# Reading the interface between a minibinder and ribosome hibernation promoting factor

The target is bacterial ribosome hibernation promoting factor, and the binder is a 79-residue helical miniprotein.

Target sequence: MKLRIQSINFDATEKLEQHISKKASKLEKFFDEIMNVEVYLKVVKPETAANKQAEIKVSIPNVEFFASKTCDTFEEAADLSLEAIDKQIRKHKEKQAKK

Starting binder: SNLSEDDREELFNILYRIRFNMIESFDELGQKVASLFGKNSKQYKESIKAMDKMLEGMDELIEILLPGYAEEAEEDYYQ

Co-folded model of the target and the binder:
């Protein structure tokens, strides 16, 4: 699995990057066909609350899954985005199994 | 109430793929503009504002085609 984390116009802490890496690795343990996880982190609407956005793409063979969440913290936004993608992958695999 | 669940999921995937690609491309463009003009330049500051405005337009498009659906679909996925 390739993991790319890009912070847009800010410096992500090592702790934040380790948190995302751990959660992405956990997702890969459930779905070993994951090839790439790409994460963009952005502060949106400066001076507002709950403005930490995580934009995530996860790639498996022939299919890409996307989620975007904006929360009080980047950790929460990334967690929720990865959880949304987990659900999308499970539904995709369920549809394939019924074929 | 007029779209099938499969159609809504397909539309969600198309819209959020576009959104992701905008974030990726705008990050690349912003870095290039910063390199060419400097981060304190008028060109950079106005470009960032314009790119943020385009993302707001993308979020408006998502709301038009999937009003409230993106949040509801993700929560349904969680259950």

All structures and binding effects described here are computed, and only experiments could confirm them.

The binder lays its first helix across the target's β-sheet. At one end, binder E5, D6 and E9 form salt bridges with K91 and K95 on a target helix. In the middle, binder Y16, R17 and F20 gather around target F66, while binder R19 pairs with target E55. Farther along, binder I23, E24 and D27 rest against target Y40. From the second helix, binder Y44 hydrogen-bonds to target N9, and binder D52 pairs with target K42.

Each mutant is built from the best design so far, called the parent, and compared with it. Mutations always refer to the binder.

## Helix 1 across the target's sheet

The short version for E9D+F20D: much worse predicted binding. In the parent, binder E9 bridges to target K91 and K95, and binder F20 lies among target E38, Y40, E55, I56, K57 and F66. The mutant has no reliable modeled placement. Putting a carboxylate in place of a ring, close to two target glutamates, is a plausible cause, although the shorter acid at position 9 may also contribute. The starting design remains the parent.

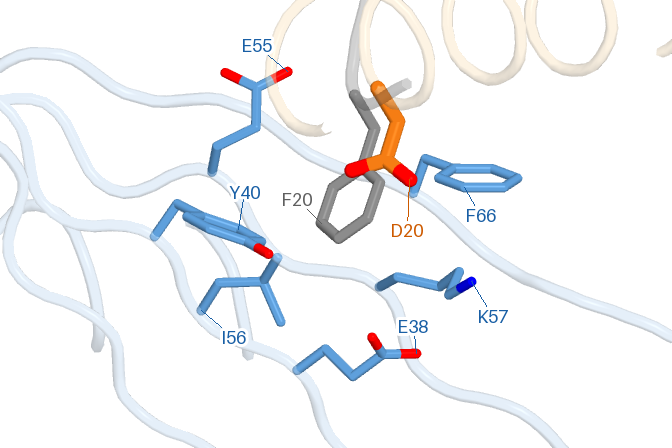
F20D, laid onto the earlier design's pose, near target E38, Y40, E55, K57 and F66, with the old side chain gray, the new one orange and target residues blue. These views use one predicted model apiece and draw its polar contacts as dashes; the discussion ignores those that don't recur across predictions.

I23A+A70G is predicted to leave the binder's hold on the target far looser, and is dropped. Binder I23 sits against target Y40 and E55, whereas A70, in the binder's tail loop, has no lasting contact. The model cannot place this mutant with confidence. Alanine probably leaves a gap over the sheet, but the added flexibility of glycine cannot be ruled out.

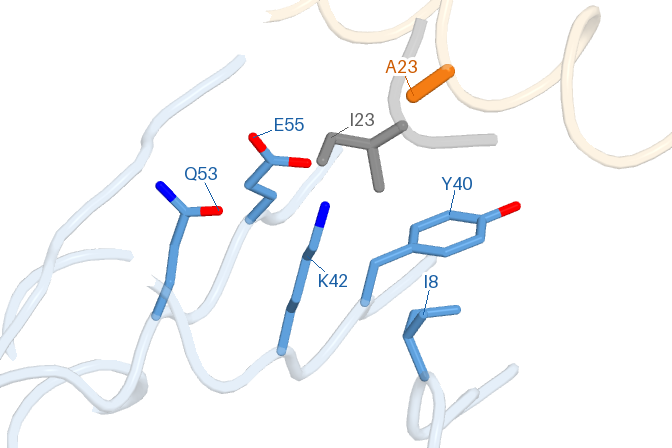
I23A beside target I8, Y40, K42, Q53 and E55.

When F12W is modeled, the complex is stabilized. Binder F12, on helix 1, only grazes target F66, while the larger tryptophan settles against target A67. The backbone of binder A70 also gains a hydrogen bond to target K69. The broader ring seems to fill space that phenylalanine leaves unused. This mutant becomes the parent.

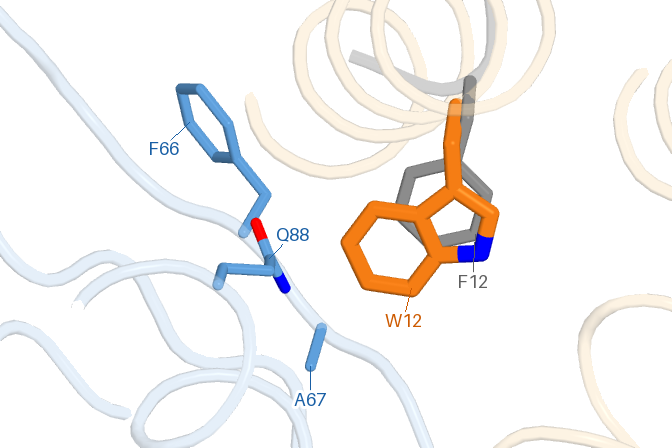
F12W with target F66, A67 and Q88.

In the prediction, R17I+I48M renders the binder far less sticky toward the target, so neither mutation is kept. Binder R17 leans on target F66, and I48, on helix 2, only brushes target N9. No trustworthy arrangement emerges for the mutant. Arginine can lay its long chain and flat charged tip against a ring, which isoleucine may be too short to imitate, though the pair is not tested separately.

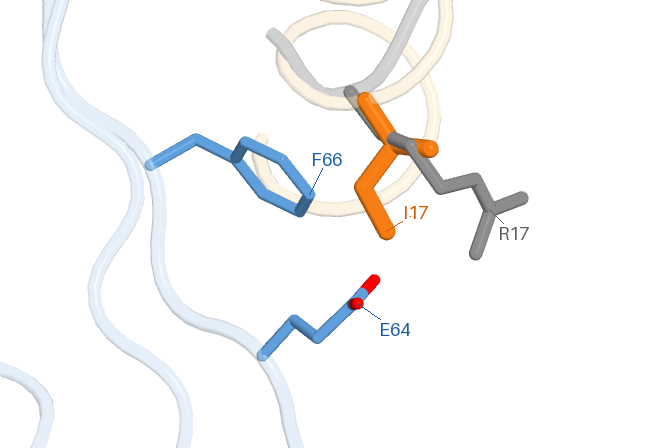
R17I, laid onto the earlier design's pose, near target E64 and F66.

For F20W+I23L, the short version is that much weaker binding is predicted, and the parent stands. The mutations lie one helical turn apart, and both original residues touch target Y40 and E55. The mutant's position on the target is uncertain. Tryptophan may be too bulky for the site, or leucine may fit differently from isoleucine, and this pair alone cannot distinguish the two.

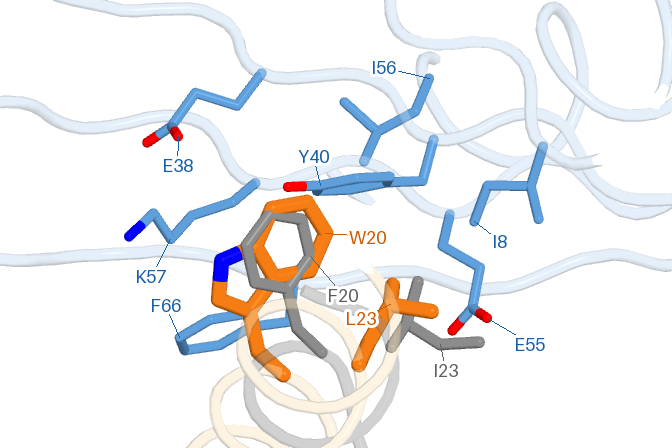
F20W+I23L among target I8, E38, Y40, E55, K57 and F66.

E24D+E74T greatly loosens the predicted hold and is set aside. Binder E24 rests on target Y40, close to the like charge of target E38, and binder E74 in the tail just reaches target K69. The model finds no dependable way to dock the mutant. Aspartate keeps the negative charge while offering less chain to lay against the ring, and threonine removes a charge near a lysine. Either could matter.

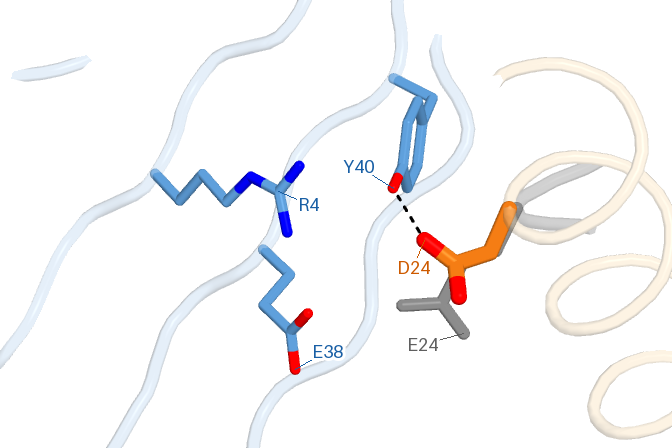
E24D near target R4, E38 and Y40.

Modeling R19H+D27P gives a strongly destabilized complex, and the parent is unchanged. Binder R19 forms a salt bridge with target E55 and a hydrogen bond with target Q53, while binder D27 touches target I8 and Y40. The mutant cannot be positioned reliably. Both mutations are suspect: histidine is shorter than arginine and mostly uncharged, and proline lacks the backbone NH that a helix uses for hydrogen bonding.

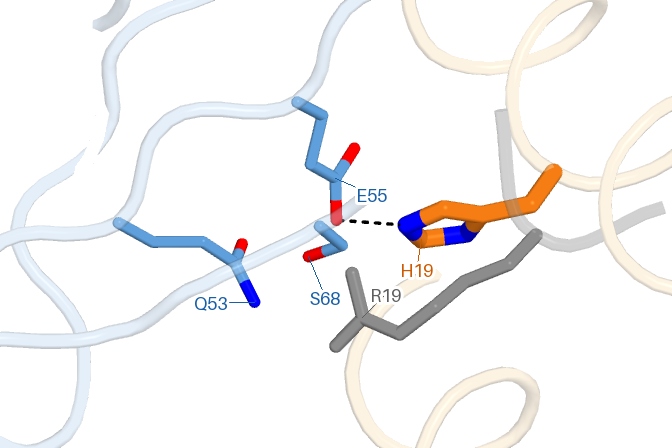
R19H beside target Q53, E55 and S68.

## The binder's tail and the sheet-facing side chains

A73E+D76E makes the binder no more or less sticky in the model, and is not adopted. Both positions are in the tail. Binder A73 skims target K69 and K87, and the glutamate replacing it skims target A84 and K87. Binder D76 has a salt bridge to target K87 that E76 loses. That exposed ion pair appears to be worth little, unless the other mutation offsets its loss.

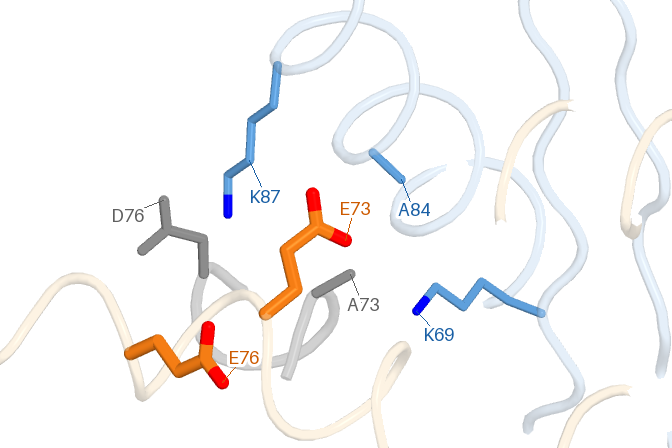
A73E+D76E near target K69, A84 and K87.

The short version for F20I: far poorer predicted binding. Binder F20 spreads its ring across the sheet, from target Y40 to F66, and with isoleucine the model no longer settles on a binding mode. As a lone mutation, this shows that being hydrophobic is not enough here. A short, branched side chain probably cannot cover the surface that a flat ring does. The parent keeps F20.

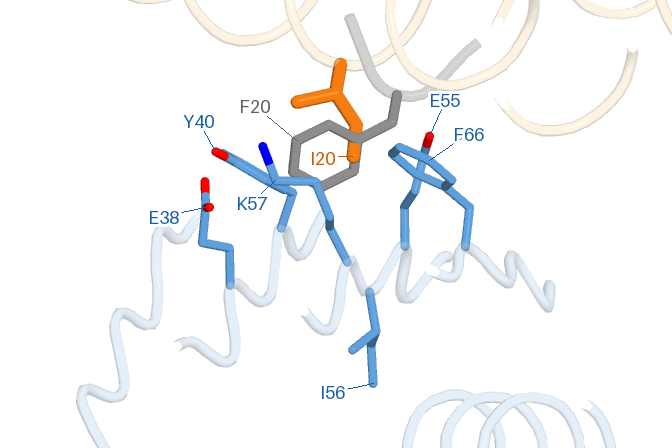
F20I among target E38, Y40, E55, I56, K57 and F66.

D27N+A73G leaves the predicted hold tighter than the parent's. Binder N27 lies against target I8 and Y40, just as aspartate does, and G73 makes only glancing contact with target K69, L80 and K87. The contacts do not explain the gain. A neutral amide may be easier to bury beside nonpolar groups than a charged acid, or glycine may let the tail relax. Both mutations go forward in the new parent.

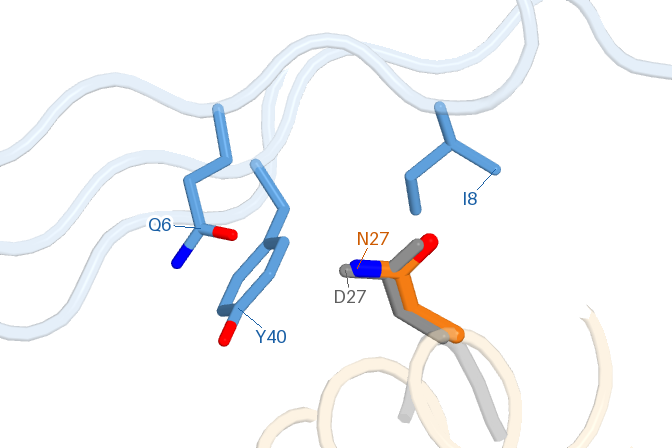
D27N with target Q6, I8 and Y40.

When R19Y is modeled, the complex is severely destabilized. In this parent, binder R19 hydrogen-bonds to target Q53 and S68 as well as pairing with target E55. The tyrosine mutant has no convincing placement. Tyrosine offers a hydroxyl but neither the charge nor the flexibility of arginine, and the earlier histidine mutant is consistent with a need for those properties. R19 stays.

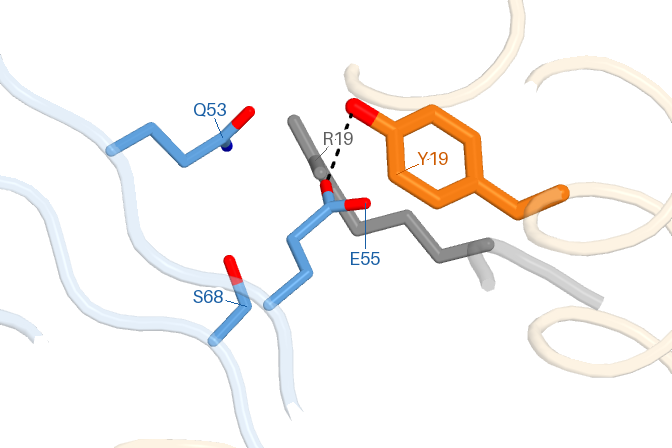
R19Y beside target Q53, E55 and S68.

D76Y is expected to leave the binder about as sticky as before. Binder D76 has no persistent partner in the current parent, while tyrosine lies against target K87. A new contact need not bring a gain, perhaps because pinning down a mobile tail costs about as much as the contact returns. The mutation is not carried forward.

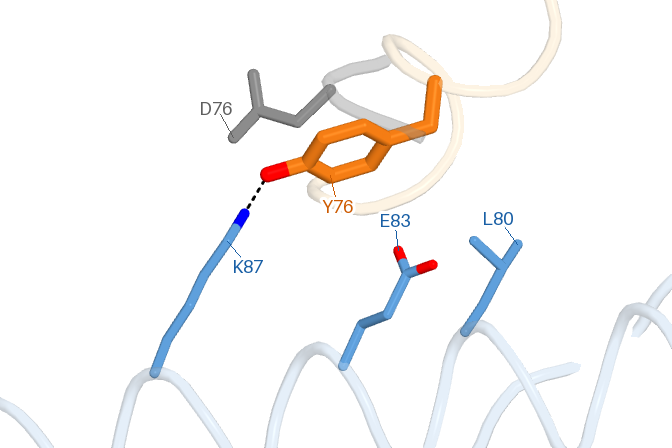
D76Y near target L80, E83 and K87.

## Around target Y40

For N27R, the short version is that worse binding is expected. Arginine keeps the contacts that binder N27 makes with target I8 and Y40, and adds both packing and a hydrogen bond with target Q6. Those extra contacts give no hint of the loss. One reading is that a long, charged side chain is costly to order and partly bury here, where a compact, neutral one sits comfortably. The parent retains N27.

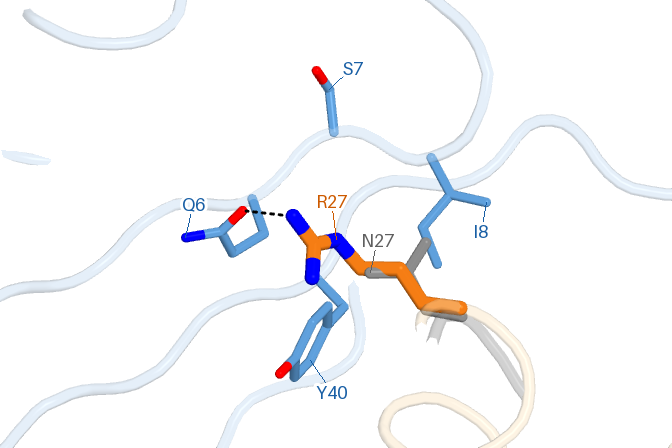
N27R with target Q6, S7, I8 and Y40.

E24K+E72A leaves the computed hold essentially as it was. Binder K24 still rests on target Y40 and turns the like-charge encounter with target E38 into a salt bridge. Position 72 stays clear of the target. Elsewhere, binder Y78 gains contact with target K87, but binder W12 loses target A67 and binder N27 loses target Y40. These shifts may cancel the benefit of the charge reversal, and the parent stays.

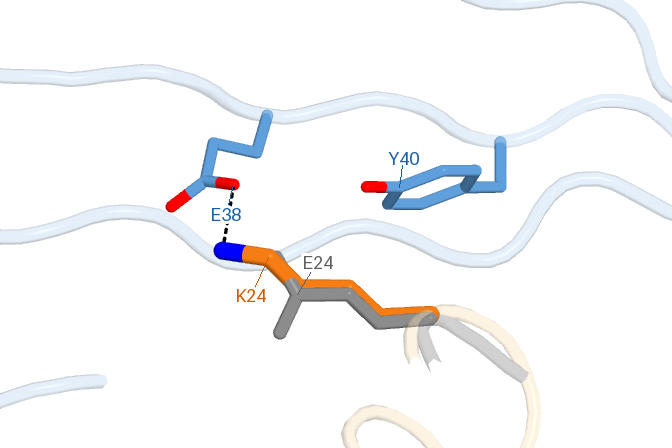
E24K beside target E38 and Y40.

Once F20I+E24D is modeled, the complex is heavily destabilized, and the mutant is discarded. Both original binder residues contact target Y40, and with their shorter replacements the docking is unresolved. F20I causes a large predicted loss by itself, so this result says little about E24D, except that it does not rescue the missing ring.

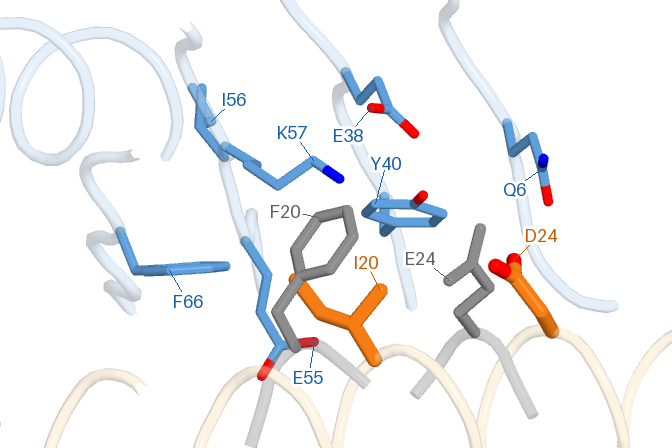
F20I+E24D near target Q6, E38, Y40, E55, K57 and F66.

## The central face and the periphery

With E9M+F20Y, the binder's predicted stickiness hardly changes. Binder M9 still lies along target K91 but cannot form the salt bridges to target K91 and K95. Binder Y20 keeps the sheet contacts of phenylalanine, apart from target E38, and preserves the backbone hydrogen bond to target E55. Position 20 thus seems to accept a similar six-membered ring, and the E9 bridges look dispensable in this combination. Neither mutation is kept.

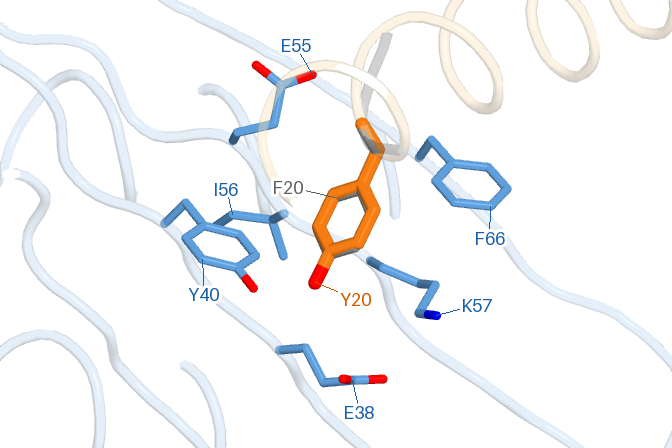
F20Y among target E38, Y40, E55, I56, K57 and F66.

The short version for N40D: no real change in predicted binding. Binder position 40 is in a loop, and neither asparagine nor aspartate makes a sustained contact with the target. The added charge presumably faces solvent, and the parent carries on as it is.

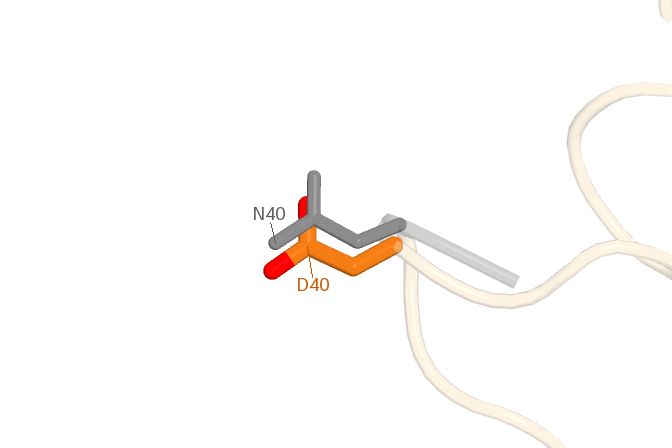
N40D, with no target residue close enough to be drawn.

Y16K+F20W leaves the modeled hold much looser and is rejected. Binder Y16 covers target F66, A67 and S68, whereas lysine touches only F66. Binder W20 keeps the neighbors of phenylalanine but loses the backbone hydrogen bond to target E55. Binder W12 also parts from target A67, and binder N13 and R19 lose hydrogen bonds to target E64 and Q53, respectively. A new contact between binder Y78 and target K87 does not compensate. The bulky ring may nudge the helix out of place, though lysine could share the blame.

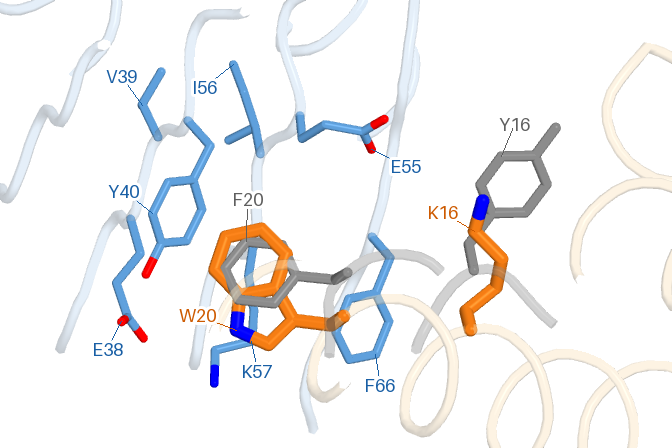
Y16K+F20W near target E38, Y40, E55, K57 and F66.

When Y16M+I23L is modeled, the complex is stabilized. Binder M16 keeps target F66 and A67 and trades target S68 for E55. Binder L23 keeps target Y40 and E55 and extends to target I8. The gain comes even though binder W12 loses its packing with target A67 and binder F20 no longer touches target I56. These nonpolar side chains may follow the sheet more closely, but neither can be credited alone. Since leucine is accepted here, tryptophan becomes the likelier cause of the earlier F20W+I23L loss. Both mutations are kept.

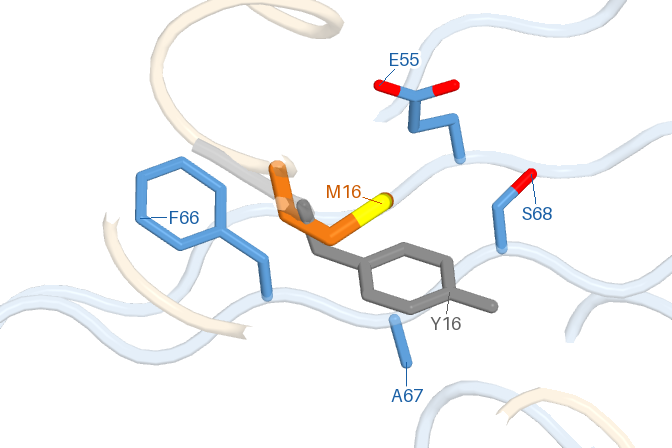
Y16M with target E55, F66, A67 and S68.

## What the target wants from a binder

The best design overall carries F12W+Y16M+I23L+D27N+A73G. It is predicted to bind far better than the starting design, and its interface is modeled with confidence.

Final binder: SNLSEDDREELWNILMRIRFNMLESFNELGQKVASLFGKNSKQYKESIKAMDKMLEGMDELIEILLPGYAEEGEEDYYQ

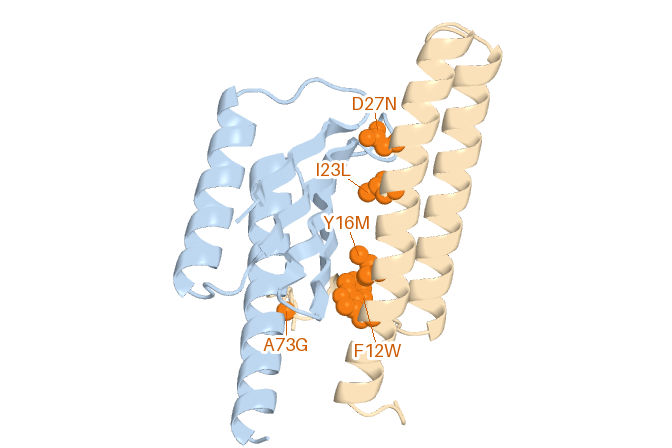
The whole final complex, with the target pale blue, the binder pale orange and the side chains that differ from the start as orange spheres.

The predictions favor a helix lying across the target's sheet, anchored by binder positions 19 and 20. Position 20 wants phenylalanine between target Y40 and F66, and tyrosine appears tolerable. Position 19 wants arginine, paired with target E55. Tryptophan is favored at binder position 12, where it hydrogen-bonds to the backbone of target F66 in the final model. Methionine at 16 and leucine at 23 are favored as a pair. Compact, neutral asparagine suits position 27 beside target I8 and Y40, although its gain is shared with A73G.

The predictions argue most directly against isoleucine at binder position 20, tyrosine at 19 and arginine at 27. With less certainty, because they appear only in pairs, they also discourage aspartate or tryptophan at 20, lysine at 16, isoleucine at 17, histidine at 19, alanine at 23, aspartate at 24 and proline at 27. Adding a contact in the tail or a salt bridge to target E38 brings no predicted gain in the mutants tried, so a close fit to the sheet appears to matter most.